A binder for this site has to suit two kinds of chemistry at once: a helical surface rich in small nonpolar side chains, and the charged, polar groups in and around it. The target is an Activator of Hsp90 ATPase homologue 1/2-like C-terminal domain-containing protein from the Terrabacteria group, and the binder is a 65-residue minibinder.

Target sequence: MGGRAGPRAALSRGWPGTAPLANPPYDPRVGEPDGAPDLELTRVMAAPAAAIWAAWLDPSAVAAWWGPDGFTSTVRLLELRDGGRFEVVMHSPDGTDYENLYLFDEVRPTRGLTYVHQGSEEWGLGPSRTVVLLDEDEALPRRTRVTMRTSYASDEDRRRHLEDFHAADGARQLLERLERVATSGRRAR

Starting binder sequence: MKFELRPDPDDPNVFILEVDDGNKKQTVFYFLEPDSVEINGFDIDDELEEIIEWIAEKLLELIRR

Predicted structure:
């Protein structure tokens, strides 16, 4: 029987001089638009918030989970910070490439982020705003509730995304792929 | 083979190890918690396990000071 003991990830003493502080809670309502989101999904992932956040930090990881099932992605730029740019090309299984530009509004390590898709004149799409929240379970720290909320620029864009581009299915599939990447790391078992 | 260990300029609680062997770039994140160091990485070769853990031990030693 193999000695496949998982490493203990948590080895610590206090930080000399300046102890590491827990990241503050993310509350996107400060300065946020009014109204309910057009699309909201929640998934409880079998991963700690740090593992999910690492999947956002690493462009190679992002390329593996960004997009609906059947798509592959090329990350050209990922500046995961307030005001940063996120440039990614999604390659559909039929050979169509979708170039996407997002601007991060707020980035709060291990707690969440907000980004704005800049839309696409080529595909007739206006901008959309997405909030991502990570809520780690205090009792079960290897469980994190991830909430994704999206608002579209108009009723026409909402209908196009939800009906023509199947955004609800795509978002669900993206979250499933994110969990697979976040749980595949092996280092934090 | 090139190794770079650096702090994350956007998060003082994170150190980043990048390993580049000319064919594959691998990135490991060390999250400094109040009492621990959490290690996360995507698609990391098993041969790096020992040095990844050694770095975590050294980061913990710096935290203890």
């Amino acid at each position: 029987m193999g000695g496949r003991a998982g490493p203990r990830a948590a080895l610590s003493r206090g930080w000399p001089g300046t102890a590491p502080l827990a990241n503050p809670p993310y509350d996107p309502r400060v300065g946020e638009p009014d109204g309910a989101p057009d699309l909201e999904l929640t998934r409880v992932m079998a991963a700690p918030a740090a593992a999910i956040w690492a999947a956002w930090l690493d462009p190679s990881a992002v390329a593996a989970w960004w997009g609906p099932d059947g798509f592959t992605s090329t990350v050209r730029l990922l500046e995961l910070r307030d005001g940063g740019r996120f440039e990614v090309v999604m390659h559909s299984p039929d050979g169509t490439d979708y170039e996407n530009l997002y601007l991060f509004d707020e980035v709060r390590p291990t707690r969440g982020l907000t980004y704005v898709h800049q839309g696409s004149e080529e595909w007739g799409l206006g901008p959309s705003r997405t909030v991502v929240l990570l809520d780690e379970d205090e009792a079960l720290p290897r469980r994190t509730r991830v909430t994704m909320r999206t608002s579209y620029a108009s009723d026409e864009d909402r209908r196009r995304h939800l009906e023509d581009f199947h955004a609800a299915d795509g978002a669900r599939q993206l979250l499933e792929r994110l969990e697979r990447v976040a749980t595949s790391g092996r280092r934090a078992r | 083979m090139k190794f770079e260990l650096r702090p994350d300029p956007d998060d003082p609680n994170v150190f980043i190890l990048e390993v580049d062997d000319g064919n594959k770039k691998q990135t490991v994140f060390y999250f400094l918690e109040p009492d621990s160091v959490e290690i996360n990485g995507f698609d990391i070769d098993d041969e790096l396990e020992e040095i990844i853990e050694w770095i975590a031990e050294k980061l913990l030693e710096l935290i203890r000071r």

All structures and outcomes here come from computational prediction, and real binding may differ.

At the start, the binder's third strand lays Phe29 and Phe31 against the target helix around Ala54 and Leu57, while its fourth strand sets Phe42 beside target Ala61 and Val181. Each design is made from the best so far, called the parent, and compared with it. Substitutions are always in the binder.

With p.Thr27Arg, in the third strand, the design is predicted to bind more tightly. The threonine only grazes target Asp58, whereas the arginine forms a salt bridge with it and rests against both Asp58 and Pro59 of the target. Greater reach and a complementary charge probably explain the gain. This design becomes the parent.

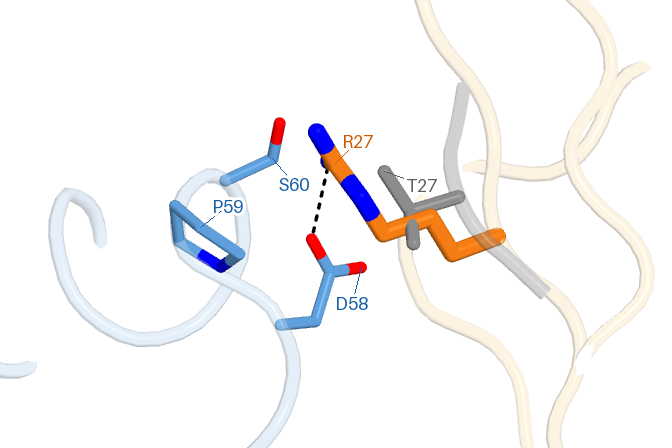
The p.Thr27Arg site with target Asp58, Pro59 and Ser60, showing the old side chain in gray, the new one in orange and target residues in blue. Throughout, dashed lines are the polar contacts of just the one model drawn; the discussion ignores those that don't recur across predictions.

In the fourth strand, p.Asn40Ile leaves the ranking about the same. Both side chains lie against target Ala51 and Ala54, and isoleucine also reaches target Ala50 and Arg187. Binder Gly41 gains a backbone hydrogen bond with target Arg186, but binder Phe42 trades target Ser60 and Ala64 for Ala54 and Ala55, and binder Glu57 leaves target Arg189. The gains and losses may cancel, and the parent is kept.

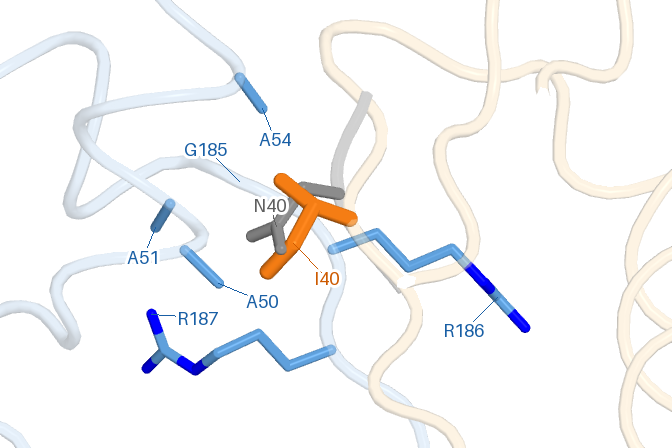
The p.Asn40Ile site with target Ala50, Ala51, Ala54, Arg186 and Arg187.

A design combining p.Asp11Ala, in a loop, and p.Leu62Glu, in the helix, ranks about level with the parent. Alanine touches target Pro109 just as the aspartate does. Binder Leu62 has no consistent partner, and the glutamate merely brushes target Trp15. Binder Glu57 loses its contact with target Arg189, with no evident net cost. Neither substitution is carried forward.

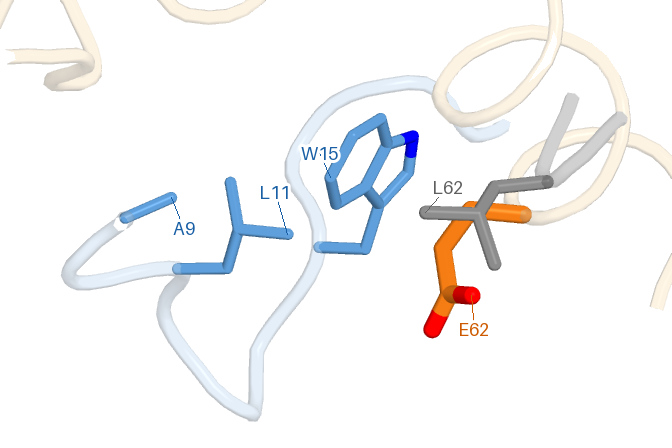
The p.Leu62Glu site with target Ala9, Leu11 and Trp15.

Together, p.Phe42Asp in the fourth strand and p.Glu53Ala in the helix give a design predicted to bind far more weakly. In the parent, the Phe42 ring sits among target Ser60, Ala61, Ala64 and Val181, and binder Glu53 forms a salt bridge with target Arg189. The variant cannot be placed reliably on the target. A carboxylate is probably a poor match for that largely nonpolar patch, and alanine cannot form the salt bridge, but the two effects cannot be separated.

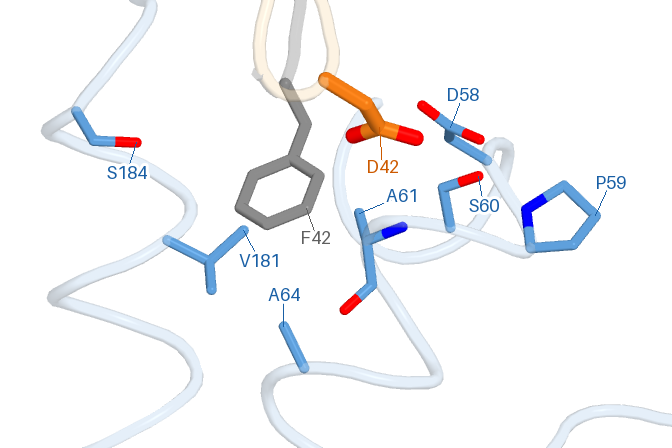
The p.Phe42Asp substitution laid onto the parent's pose, with target Ser60, Ala61, Ala64 and Val181.

The third-strand substitution p.Leu32Arg ranks far worse, and its binding arrangement is uncertain. Binder Leu32 has no persistent target contact in the parent, so lost contacts do not explain the result. It does lie against target Trp15 and Pro20 in the starting design, which suggests nonpolar surroundings ill suited to a charge.

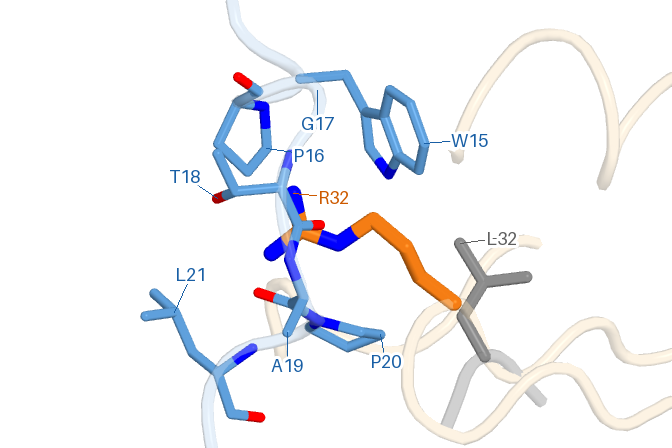
The p.Leu32Arg substitution laid onto the parent's pose, with the target segment from Trp15 to Leu21.

On its own, p.Asp11Ala makes no appreciable difference to the ranking. Either residue in this binder loop touches target Pro109, so the carboxylate appears dispensable. The result also suggests that p.Leu62Glu is close to neutral in the earlier pair. The parent keeps Asp11.

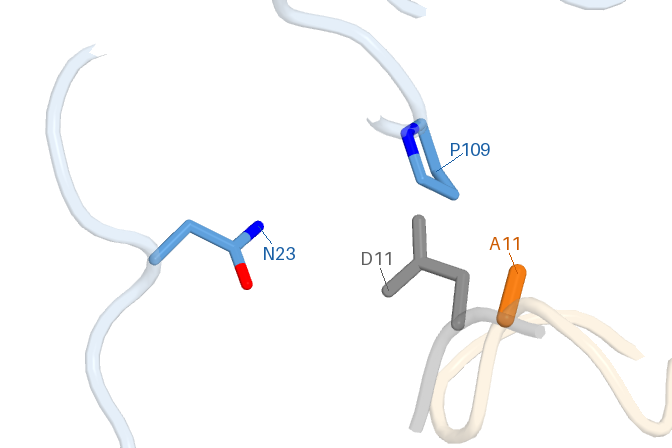
The p.Asp11Ala site with target Asn23 and Pro109.

Predicted binding is far weaker with p.Glu38Lys, in the fourth strand. The parent's glutamate forms a salt bridge with target Arg142 and lies against target Ala188, while the variant has no dependable placement. Lysine would turn an attraction into a repulsion in an arginine-rich part of the target, a likely reason for the drop.

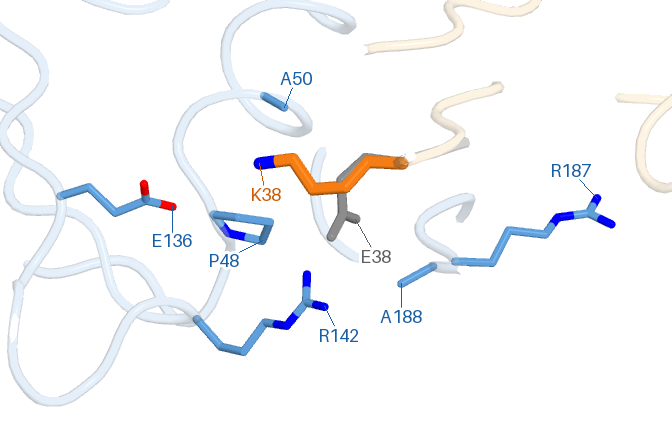
The p.Glu38Lys substitution laid onto the parent's pose, with target Arg142, Arg187 and Ala188.

At the same position, p.Glu38Ala ranks worse than the parent. The salt bridge to target Arg142 and the contact with target Ala188 give way to a glancing touch on target Arg187. Removing the charge costs less than reversing it, which suggests that the glutamate is useful in itself and that lysine adds a further penalty.

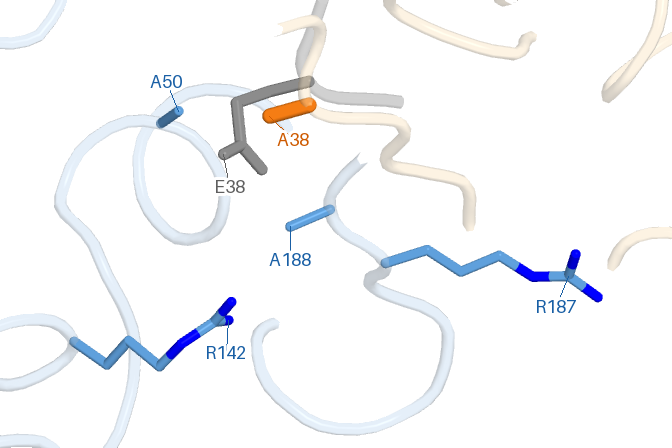
The p.Glu38Ala site with target Ala50, Arg142, Arg187 and Ala188.

The design carrying p.Ile39Tyr, also in the fourth strand, is predicted to bind far more weakly. The backbone hydrogen bond to target Arg187 survives, but the side chain lies against target Arg187 and Ala188 instead of Arg187 and Arg189, and the binder shifts. Binder Asn40 gains a hydrogen bond to the backbone of target Ala182 and a contact with target Arg186, and binder Leu60 meets target Arg189. In exchange, binder Arg27 leaves target Pro59, binder Asn40 leaves target Ala54, and binder Glu53 loses its salt bridge to target Arg189. The larger ring seems to fit only by displacing the binder into a poorer position.

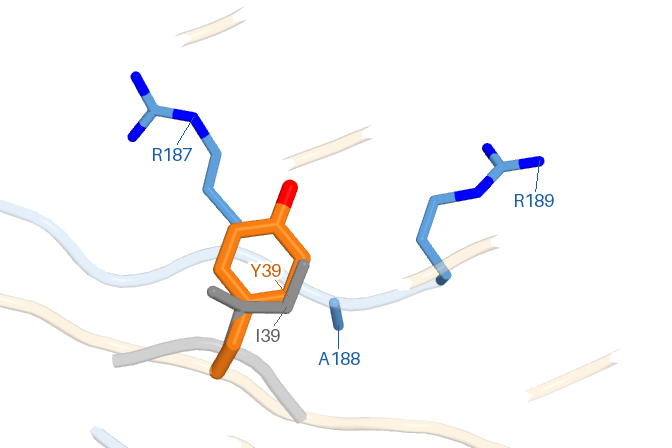
The p.Ile39Tyr site with target Arg187, Ala188 and Arg189.

With p.Leu32Ser, the design ranks far worse and settles into no clear position on the target. Again, the parent's contacts offer no direct explanation. Since a small polar residue and a long charged one both fare badly, leucine's nonpolar bulk may be what matters, either near target Trp15 and Pro20 or within the binder's own fold.

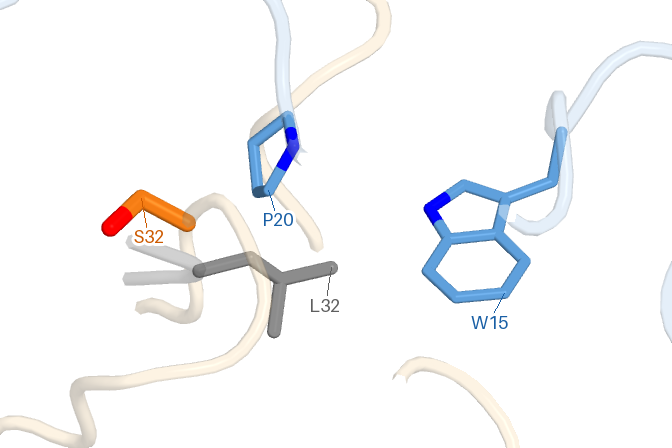
The p.Leu32Ser substitution laid onto the parent's pose, with target Trp15 and Pro20.

Pairing p.Asn13Ile, in a loop, with p.Glu53Trp, in the helix, weakens predicted binding. Neither residue at binder position 13 holds a lasting target contact. At position 53, the salt bridge with target Arg189 is replaced by tryptophan lying against target Arg187 and Arg189, and binder Glu57 no longer rests on the latter. The ring may be a poor exchange for the charge pair, though either substitution could be responsible.

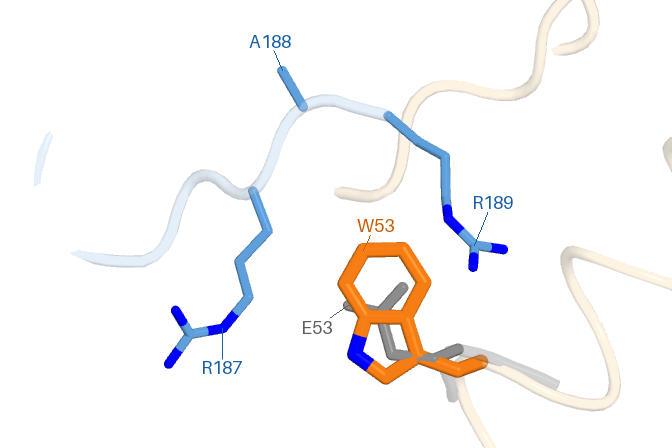
The p.Glu53Trp site with target Arg187, Ala188 and Arg189.

The single substitution p.Asn13Met ranks worse. Neither side chain engages the target consistently, yet the binder shifts and its Glu38 loses the salt bridge to target Arg142. The effect looks indirect. Asparagine, which hydrogen-bonds to the backbone of target Leu21 in the starting design, may support a loop shape that nonpolar residues do not, and that could apply to p.Asn13Ile too.

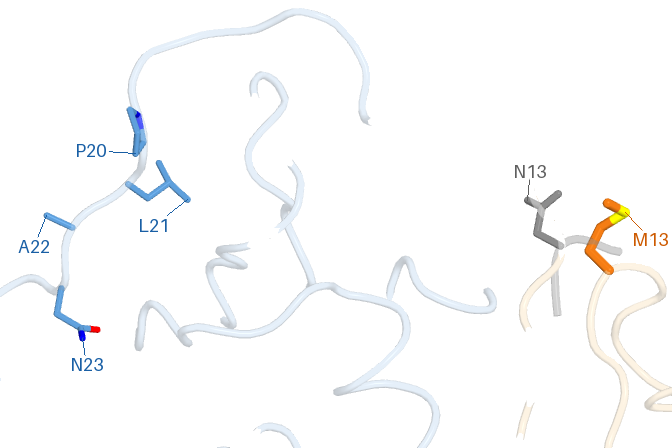
The p.Asn13Met site with target Pro20, Leu21, Ala22 and Asn23.

In the third strand, p.Phe29Asn gives a design predicted to bind far more weakly. The parent's ring covers target Ala54, Leu57 and Asp58, and no trustworthy complex emerges for the variant. A short polar amide probably cannot replace that broad nonpolar contact with the target helix.

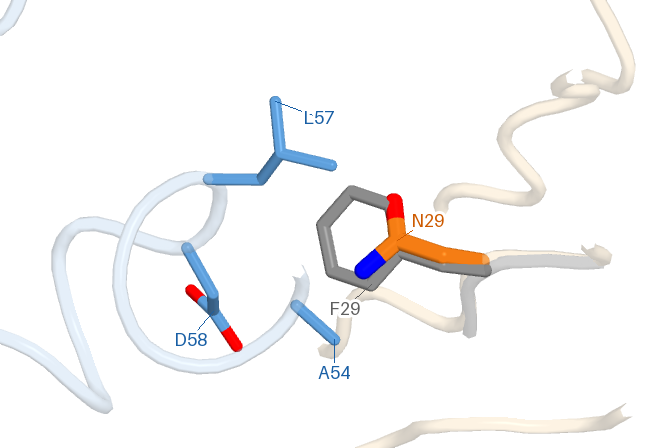
The p.Phe29Asn substitution laid onto the parent's pose, with target Ala54, Leu57 and Asp58.

The charge reversal p.Arg27Glu ranks far worse. Arginine pairs with target Asp58 and leans on target Pro59, whereas glutamate leaves the binder's placement unresolved. Arginine ranks above threonine here and glutamate far below arginine, as expected if the target aspartate attracts a positive side chain and repels a negative one.

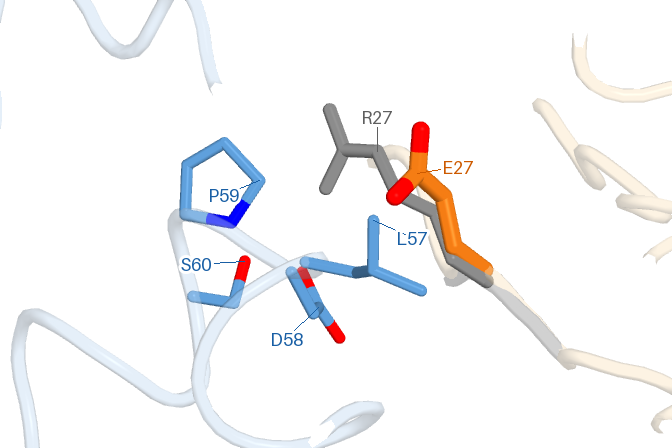
The p.Arg27Glu substitution laid onto the parent's pose, with target Leu57, Asp58, Pro59 and Ser60.

With p.Leu5Phe in the first strand and p.Glu49Asp in the helix, the design is predicted to bind more tightly. Binder position 5 has no regular target contact before or after. Binder Glu49 only skims target Arg187, while the shorter aspartate forms a salt bridge with target Arg186. Nearby, binder Ser36 gains a hydrogen bond to target Arg189, binder Ile39 meets target Ala188, and binder Asn40 gains a backbone hydrogen bond with target Arg186. Binder Glu53 and Glu57 give up their salt bridges to target Arg189. Closer pairing of the binder and target strands may outweigh those losses, but neither substitution can be credited alone, since phenylalanine could act through the binder's fold. Both are kept.

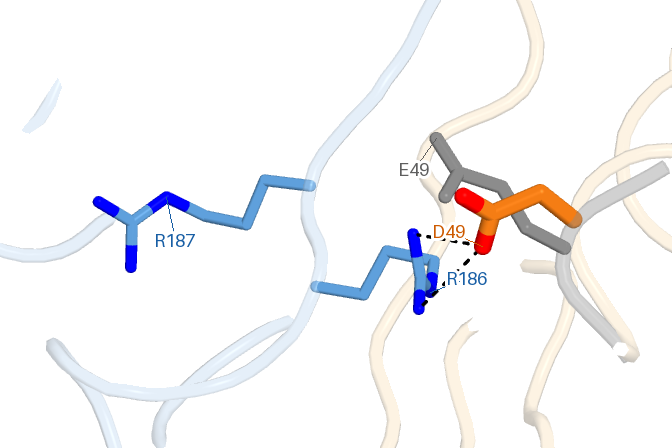
The p.Glu49Asp site with target Arg186 and Arg187.

The best design overall carries p.Leu5Phe, p.Thr27Arg and p.Glu49Asp. It ranks far better than the start, and its interface is predicted with confidence.

Final binder sequence: MKFEFRPDPDDPNVFILEVDDGNKKQRVFYFLEPDSVEINGFDIDDELDEIIEWIAEKLLELIRR

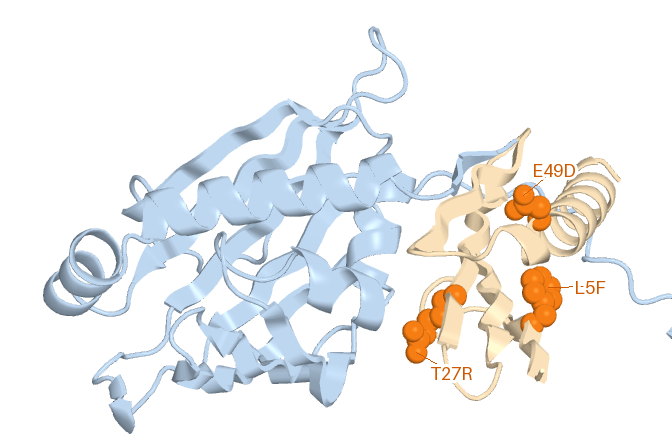
The whole final complex, with the target in pale blue, the binder in pale orange and the side chains that differ from the start as orange spheres.

Against this target, the predictions favor a nonpolar centre bordered by matched charges. Binder Phe29, Phe31 and Phe42 cover the alanine-rich helical surface. The case for a large nonpolar side chain is most direct at position 29, since Phe42 is changed only in a pair and Phe31 is untested. At the borders, the favored binder has arginine at position 27 for target Asp58 and glutamate at position 38 for target Arg142. Aspartate at position 49, facing target Arg186, is favored in company with binder Phe5.

The predictions also favor backbone pairing of binder residues 39 to 41 with target Arg186 and Arg187, and keeping binder Leu32 and Asn13, which matter more than their intermittent contacts suggest. Binder positions 11, 40 and 62 tolerate the substitutions tried, without gain. What the predictions disfavor is reversed charge at 27 or 38, loss of the acid at 38, polar residues at 29 or 32 and probably 42, methionine at 13, and a bulky tyrosine in place of isoleucine at 39.